Scientist: The target is TssJ, the type VI secretion system lipoprotein, here from Amaricoccus. The binder is a nanobody. The two sequences come first.
Target: MTMRRRDFLVTAAASGLLAGCGGDEPPPPPGPTIVNVMVTGTPGMNPGPDGTDRPLTLFLLRLKETTAFEAADLYAAQADPAAAAGAGLIGMDQLVIPPGGSGAKSLTFEPEATALGLLAFPRDPAGRVWRLVAPVTPHQVTTAKVTLGPGGIVLEMS
Starting nanobody: QVQLVESGGGLVQSGDSLRLSCTASGRTEDIYDMGWYRQAPGKRRELVADIDIDGGTYYADSVKGRFTISRDNTKDTVYLQMNSLKPEDTAVYYCNALTDDGSKLYWGKGTQVTVSS

Modelled complex:
């Protein structure tokens, strides 16, 4: 039976669902979901024994649900950042930020990806925010402004 | 890939000394910082002592003057000399290593230290 796809195409083409609206063109498809991540490293982001900062990796996770990510153990997440999100993970990227440096990455979110997860693992995690999650507005271009500093990750979404 | 293996833990009495060792193997040329963390039952893992490749050191206040970290770069090994041990020092001690580009943080499996009164 080869008519399954032909029936679908013929039905869609024959129905004229969009062309019958009084000369109106159909609405444009929804735009992509894009998050432009901008990261700045500041003094104290990852000090070593001599007091000078080491580079620090920021992990950028596109998530379809956040339960496993928010419950992850710090040291298990350190060992395997992708596994920290469990079944919620759609994709992962990273940026290595040198001391006093910056980085940027544009992320295209799949339709099912609804949240941005952030992970950073400084040498001494005590008193530092090492994990954040933020919802992502679909079909918009959003800026995620990330600062890595002595308090850990700071995120501003706009 | 780096693997860290701790040794030297055990059961001792208050006031005793122990020396922990941690040897790195694999792609060790990138290792910059090495150190020791500990986790007591019901507590968060805490930094105990840390040493960079040039011999710069850090100690937690709770162990200053009692513990000494040292490093042999020819053996890729870090040591923790623990003197004047107290029951409060009872914990699993974990070795840790950070690469020179900061992209990888490695942990050992830990070695138990138990200090009885």
């Amino acid at each position: 039976m080869t008519m399954r796809r032909r029936d679908f195409l013929v039905t869609a083409a024959a129905s004229g669902l969009l062309a019958g609206c009084g000369g109106d063109e159909p609405p444009p498809p929804p735009g992509p979901t894009i998050v432009n991540v901008m990261v700045t490293g500041t003094p104290g982001m990852n000090p070593g024994p001599d007091g000078t900062d080491r580079p620090l990796t920021l992990f950028l996770l596109r998530l379809k649900e956040t339960t496993a990510f928010e419950a992850a153990d710090l040291y298990a997440a350190q060992a395997d950042p992708a596994a920290a999100a469990g079944a919620g993970l759609i994709g992962m990227d990273q940026l290595v930020i040198p001391p006093g440096g910056s980085g940027a990455k544009s992320l295209t979110f799949e339709p099912e990806a609804t949240a941005l997860g952030l992970l950073a693992f400084p040498r001494d995690p005590a008193g530092r925010v090492w994990r954040l999650v933020a919802p992502v507005t679909p079909h918009q271009v959003t800026t995620a402004k990330v600062t890595l500093g002595p308090g850990g990750i700071v995120l501003e979404m706009s | 890939q780096v693997q860290l293996v701790e040794s030297g833990g055990g059961l001792v009495q208050s006031g005793d000394s122990l020396r922990l060792s941690c040897t790195a193997s694999g792609r060790t040329e990138d290792i910059y910082d090495m150190g020791w963390y500990r986790q007591a039952p019901g507590k968060r893992r805490e930094l105990v002592a840390d040493i960079d490749i040039d011999g710069g050191t850090y100690y937690a206040d709770s162990v200053k003057g009692r513990f000494t970290i040292s490093r042999d770069n020819t053996k890729d090994t870090v040591y923790l000399q623990m003197n004047s041990l107290k029951p409060e020092d009872t914990a699993v001690y974990y070795c840790n290593a950070l690469t020179d580009d900061g992209s990888k943080l490695y942990w050992g499996k830990g070695t138990q230290v138990t200090v009885s009164s």
Where does the nanobody sit?

Colleague: On a patch built mostly from loops, with a strand edge and a helix beside them. The target's P49, P55 and F121 offer nonpolar surface, its R54 and R123 bring positive charge, and its Y75 and Q78 lie on the helix. In the starting model, binder D33 and D52 form salt bridges with the target's R54, and binder D50 forms one with R123. Binder Y32 and L98 rest on R54, Y58 covers P49, and L105 and W107 reach Q78. Numbering simply runs along each chain. Structures and outcomes alike are computed, not measured: each effect comes from comparing how a structure prediction model rates the interfaces.

Scientist: Take Y58→F first, in CDR2. It removes a hydroxyl and keeps the ring. What happens?

Colleague: Predicted binding is about unchanged, so the starting design remains the template. Y58 lies against the target's P49, and F58 does the same. The likely reason is that the ring supplies the contact, while the hydroxyl has no target partner in the model.

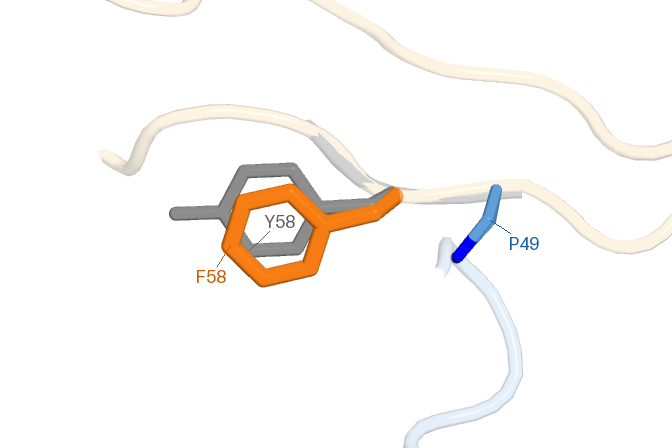
Y58→F in close-up, with the old side chain in gray, the new one in orange and the target's P49 in blue. Throughout, dashed lines are the polar contacts of just the one model drawn; the description keeps to bonds found in a majority of the models.

Scientist: The same position can take a smaller, more polar ring. This design pairs Y58→H with D100→E, a longer acid in CDR3. How does the pair do?

Colleague: Predicted binding is improved, and both substitutions enter the template. H58 still covers the target's P49, and E100, like D100 before it, only comes near P55. Elsewhere, binder D33 now also touches P49. These contacts change too little to explain the gain, and the design can't say which substitution earns it.

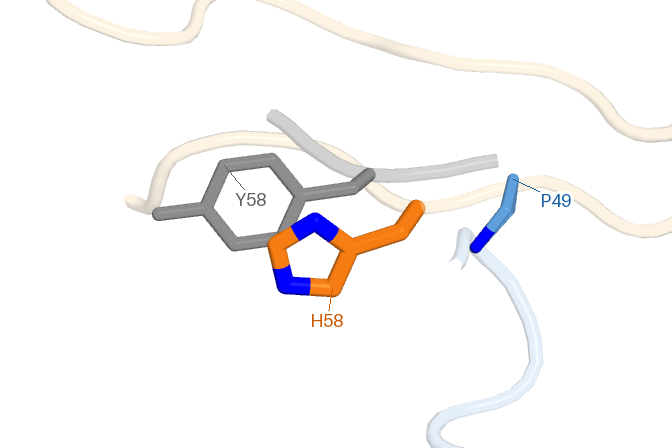
Y58→H in close-up, with the target's P49.

Scientist: Now S103→A, also in CDR3. It trades a small polar side chain for a small nonpolar one.

Colleague: That leaves predicted binding about where it was, and S103 stays in the template. The serine sits at the margin of the target's T57 and V96, whereas the alanine rests on P55 and L56. Both side chains are small, which probably explains why the exchange costs and gains so little.

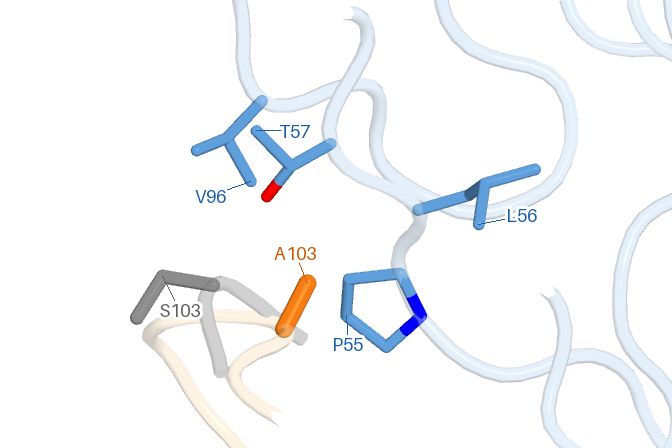
S103→A in close-up, with the target's P55, L56, T57 and V96.

Scientist: What about L105→N, at the far end of CDR3? A greasy side chain becomes a polar one.

Colleague: Predicted binding is reduced, so the leucine stays. Both L105 and N105 lie against the target's Q78, but binder D50 loses its packing against R123. A plausible reason is that asparagine offers less nonpolar surface than leucine at this spot.

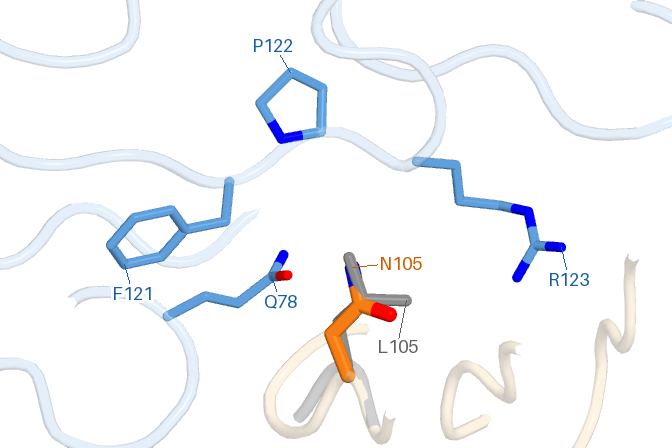
L105→N in close-up, with the target's Q78, F121, P122 and R123.

Scientist: Y32→Q is in CDR1, and it swaps an aromatic ring for a flexible polar chain. Does the ring matter?

Colleague: Apparently not much: predicted binding is about unchanged, and the template keeps Y32. The tyrosine packs against the target's R54, and so does the glutamine. Binder D50 again loses its packing on R123, yet the overall rating holds. The inference is that a polar chain can cover this arginine about as well as a ring does.

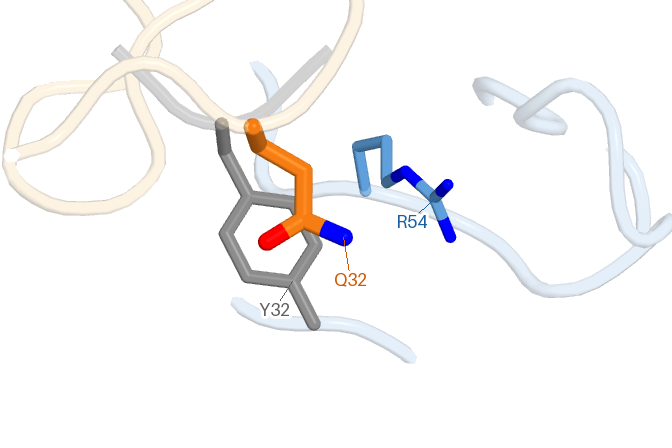
Y32→Q in close-up, with the target's R54.

Scientist: Back to position 100, now a glutamate in the template. E100→S removes both its charge and its length.

Colleague: Predicted binding is again about unchanged, and E100 is retained. Either side chain only skirts the target's P55, so there is little contact to lose. That hints that the glutamate isn't doing much in this template, though it doesn't settle how H58 and E100 share the earlier gain.

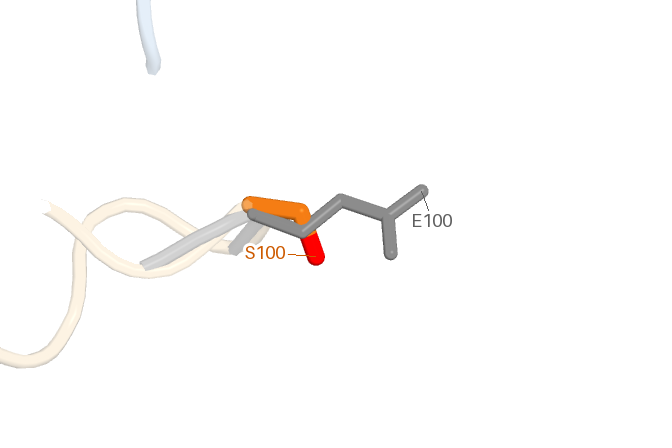
E100→S in close-up, with no target residue close enough to be drawn.

Scientist: The following design changes two loops at once: D33→E in CDR1 and D101→G in CDR3. The first keeps the charge and adds length, and the second removes a side chain.

Colleague: Predicted binding is strongly reduced, and neither substitution is kept. In the template, D33 forms salt bridges with the target's R54 and R123 and touches P49, while D101 lies near P55 and V96. With both changes, the model no longer places the nanobody with confidence, so no new contacts can be read. Since glutamate is still negative, loss of charge at position 33 can't be the explanation, and the pair leaves the blame unassigned.

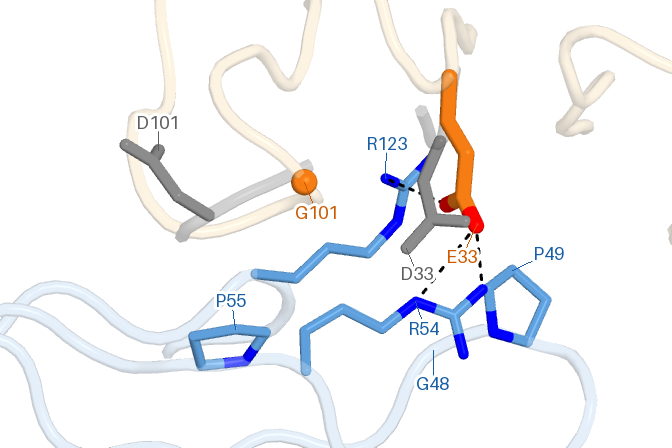
D33→E with D101→G in close-up, with the target's G48, P49, R54, P55 and R123.

Scientist: Another pair: Y32→D puts an acid in CDR1, and G102→F puts a large ring in CDR3.

Colleague: Predicted binding is reduced, and the template stands. D32 only grazes the target's R54, where Y32 packs well. G102 gives a backbone hydrogen bond to T57, which is gone in the variant, although F102 now covers R54 and P55. Binder D50 also loses its packing on R123. The new aromatic surface evidently doesn't make up for the losses, but which substitution does the harm stays open.

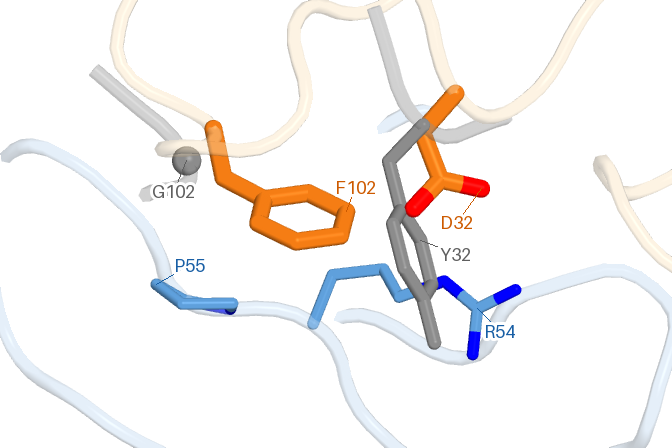
Y32→D with G102→F in close-up, with the target's R54 and P55.

Scientist: D33→I returns to CDR1, alone this time, and replaces the acid with a nonpolar side chain.

Colleague: Predicted binding is strongly reduced, so D33 stays. The aspartate's salt bridges to the target's R54 and R123 have no counterpart in isoleucine, and the model finds no pose it trusts. The probable reason is electrostatic: an uncharged side chain can't pair with two arginines.

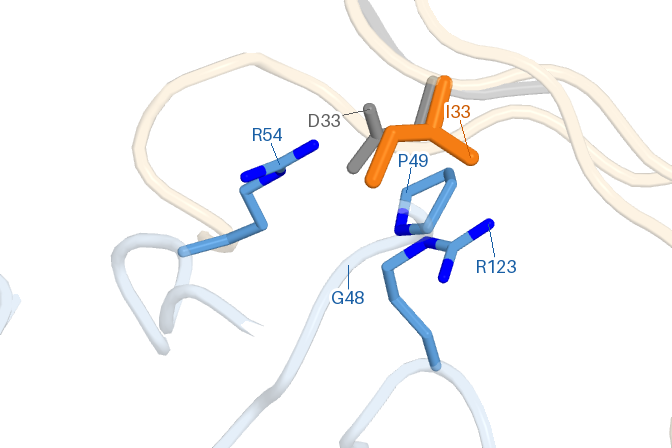
D33→I in close-up, with the variant laid onto the earlier design's pose beside the target's G48, P49, R54 and R123.

Scientist: G56→A, in CDR2, adds a single methyl group. Can that register at all?

Colleague: It does. Predicted binding is improved, and A56 joins the template. G56 merely approaches the target's P49, while A56 packs against the target's own D50. Binder D50, a different residue, loses its packing on R123. The methyl probably adds a little contact surface, though so small a change in contacts explains the gain only in part.

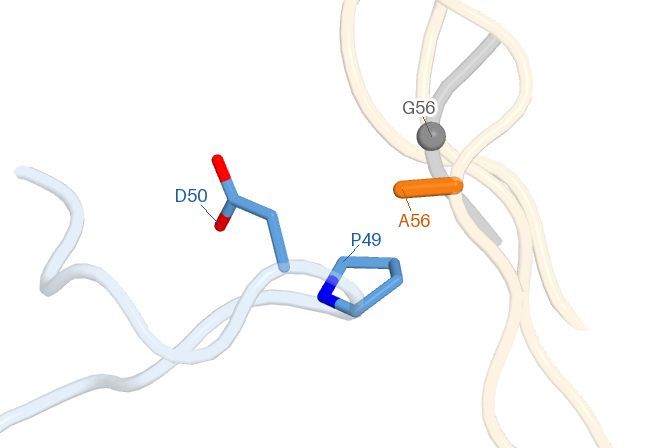
G56→A in close-up, with the target's P49 and D50.

Scientist: That brings up binder D50 itself, in CDR2. D50→L makes it nonpolar.

Colleague: Predicted binding is reduced, and the aspartate stays. L50 keeps the contact with the target's P49 but gives up the salt bridge with R123, and binder D33 loses its own contact with P49. It seems that nonpolar contact with a proline doesn't replace a charge pair with an arginine.

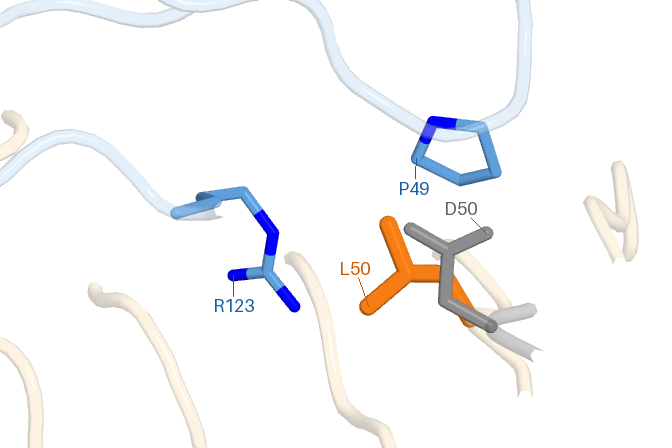
D50→L in close-up, with the target's P49 and R123.

Scientist: Suppose the charge is kept. D50→E comes together with N96→L at the start of CDR3.

Colleague: Predicted binding is strongly reduced, and both are dropped. E50 still packs on the target's P49 and still pairs with R123. N96 sits at the edge of R123, and L96 has no lasting contact with the target. Nothing in these contacts accounts for so large a drop, and the two substitutions can't be separated.

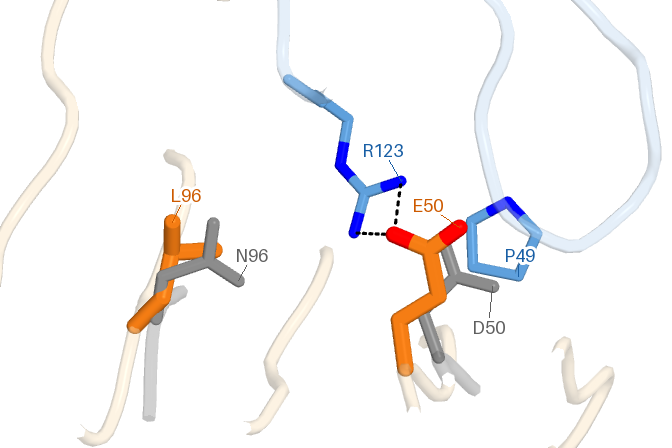
D50→E with N96→L in close-up, with the target's P49 and R123.

Scientist: One more pair: D52→N in CDR2 and L98→I in CDR3. The first removes a charge, and the second only reshapes a nonpolar side chain.

Colleague: Predicted binding is strongly reduced, and the template is unchanged. D52 packs on the target's P49 and forms a salt bridge with R54, despite lying close to the target's like-charged D50. N52 hydrogen-bonds to that D50 but loses both other contacts. L98 touches R54 and R123, and I98 only R123. The lost salt bridge is a reasonable suspect, but the pair doesn't prove it.

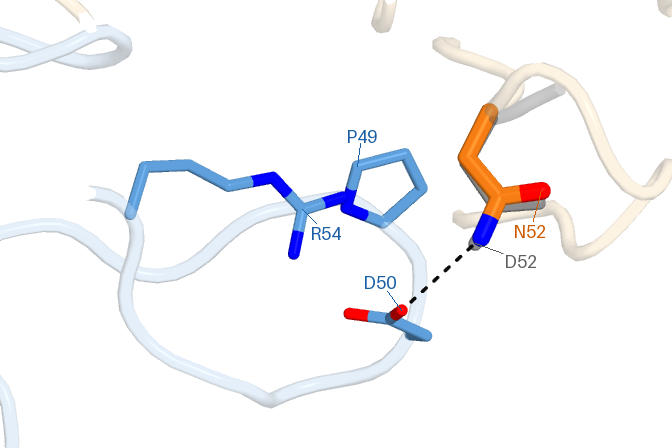
D52→N in close-up, with the target's P49, D50 and R54.

Scientist: L98→M tests that CDR3 position by itself, with a more flexible nonpolar side chain.

Colleague: Predicted binding is about unchanged, and L98 stays. M98 keeps the target's R123 and loses R54, just as I98 does. Around it, binder L105 gains F121, D33 loses P49, and W107 loses its packing on Q78. Leucine and methionine are both nonpolar and similar in size, which probably makes them interchangeable here. Losing the R54 contact at position 98 is therefore not costly in itself.

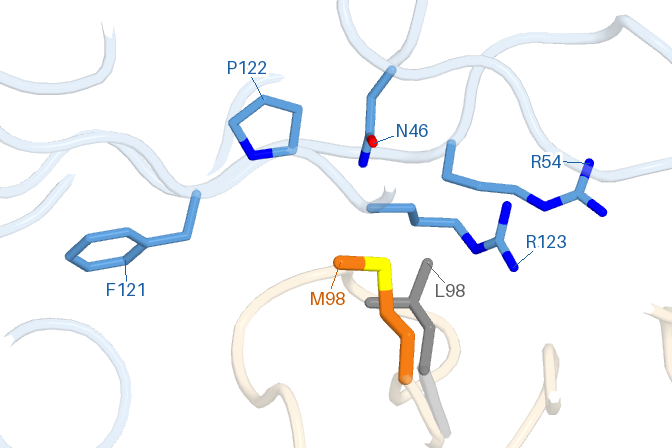
L98→M in close-up, with the target's N46, R54, F121, P122 and R123.

Scientist: D101→L isolates the other acid in CDR3. Does its charge count?

Colleague: Not in this template: predicted binding is about unchanged, and D101 is kept. The aspartate only comes near the target's P55 and V96, and the leucine finds no stable contact at all, while binder S103 picks up P55. With so little contact to begin with, there is presumably little to lose.

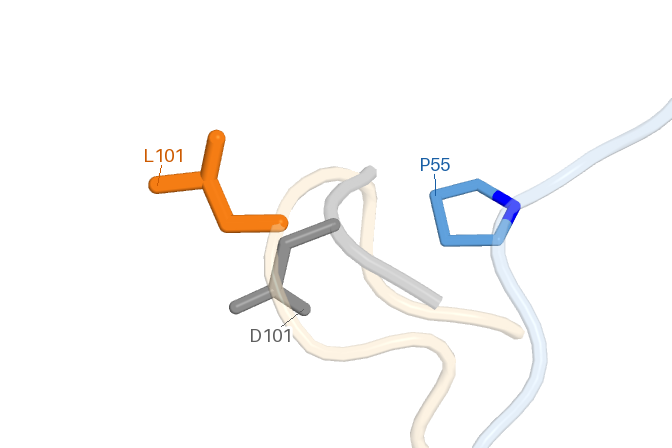
D101→L in close-up, with the target's P55.

Scientist: Position 105 again, in the opposite direction. L105→W puts the largest aromatic side chain there.

Colleague: Predicted binding is greatly improved, and W105 enters the template. L105 touches only the target's Q78. W105 packs on Q78, F121 and R123, and its side chain hydrogen-bonds to the backbone of F121. Binder E100 also gains a backbone hydrogen bond to N46 and packing on R54. In exchange, D33 loses its contacts with P49 and its salt bridge with R123, and D50 lets go of P49. The likely reason is that a large aromatic side chain with a polar group covers more of this surface.

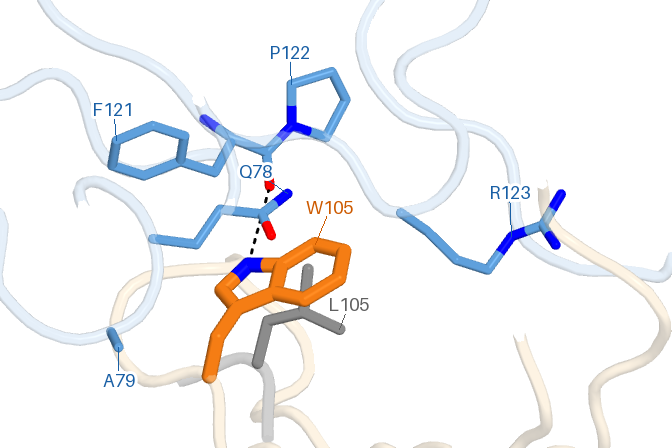
L105→W in close-up, with the target's Q78, A79, F121, P122 and R123.

Scientist: With that tryptophan in place, D50→N comes together with S103→L. One removes a charge, and the other adds bulk.

Colleague: Predicted binding is strongly reduced, and neither is kept. N50 rests on the target's P49 but has no salt bridge with R123, though binder D33 regains one. S103 packs on T57, whereas L103 only brushes T57, F59 and Q94. E100 loses its contacts with N46 and R54, and D101 loses P55. Loss of the charge at position 50 fits the drop seen with leucine there, but the added bulk may matter as well.

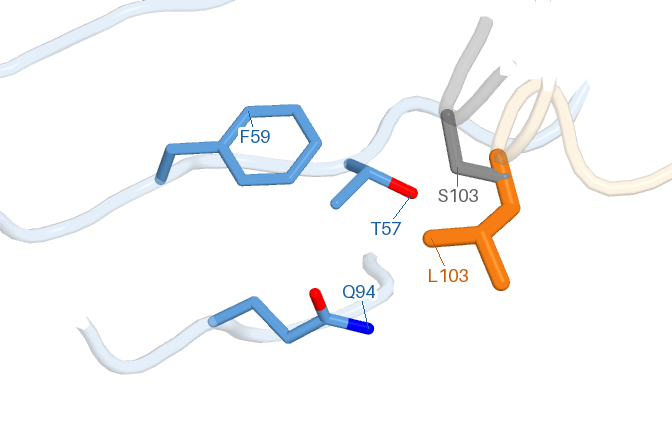
S103→L in close-up, with the target's T57, F59 and Q94.

Scientist: And A56→G with E100→Q? That undoes the added methyl and neutralizes the glutamate.

Colleague: Predicted binding is reduced, so A56 and E100 both stay. G56 still approaches the target's P49 but no longer the target's D50. Q100 keeps every contact of E100: the backbone hydrogen bond to N46 and the packing on R54 and P55. Binder D52 loses P49. The result agrees with the earlier gain from A56, though losing a negative charge near R54 could contribute too.

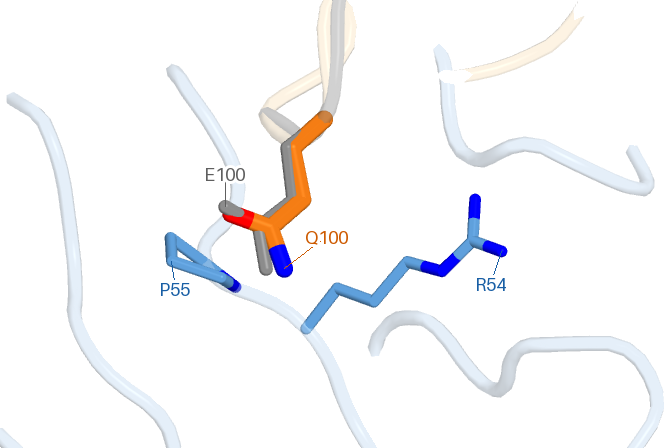
E100→Q in close-up, with the target's R54 and P55.

Scientist: So which design stands as the overall best?

Colleague: The template carrying Y58→H, D100→E, G56→A and L105→W, whose predicted binding is greatly improved over the start.
Best design: QVQLVESGGGLVQSGDSLRLSCTASGRTEDIYDMGWYRQAPGKRRELVADIDIDGATHYADSVKGRFTISRDNTKDTVYLQMNSLKPEDTAVYYCNALTEDGSKWYWGKGTQVTVSS

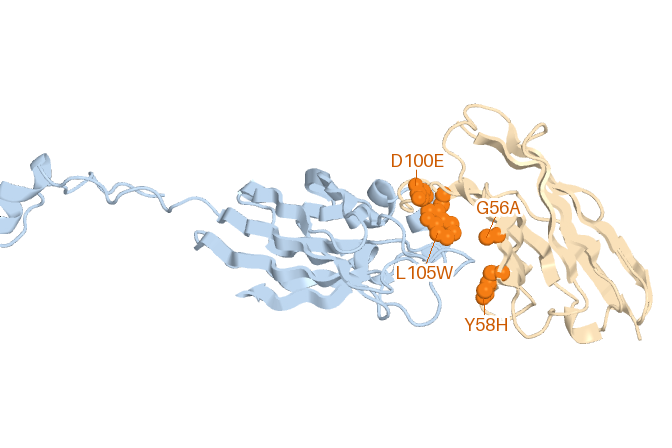
The whole final complex, with the target in pale blue, the binder in pale orange and the side chains that differ from the start as orange spheres.

Scientist: What does this target want from a binder, then?

Colleague: The predictions favor acids facing its two arginines. Position 33 wants aspartate: isoleucine alone loses the pose, and glutamate does no better, although it was only seen beside D101→G. Position 50 also favors aspartate, since leucine weakens predicted binding; asparagine and glutamate fare badly too, but only in pairs. D52 looks valuable for its salt bridge with R54, with the same caution.

Scientist: And the nonpolar side?

Colleague: Position 105 gives the clearest lesson: asparagine is worse than leucine, and tryptophan is far better, so a large aromatic side chain is favored beside Q78, F121 and R123. Position 98 accepts leucine or methionine. Position 58 wants a ring over P49; histidine is in the best design, but its share of the gain is unresolved. Position 56 favors alanine over glycine.

Scientist: Where is there freedom, and what should be avoided?

Colleague: Position 32 tolerates glutamine, and position 103 tolerates alanine. Positions 100 and 101 tolerated changes before W105 arrived, but in the final model E100 reaches N46, R54 and P55, and D101 hydrogen-bonds to T57, so that freedom may not last. The predictions advise against removing the acids at 33 and 50, or making position 105 small and polar. Bulk at 102 or 103 is a risk rather than a proven fault, because it was only seen in pairs. Whether any of these designs really binds remains unknown.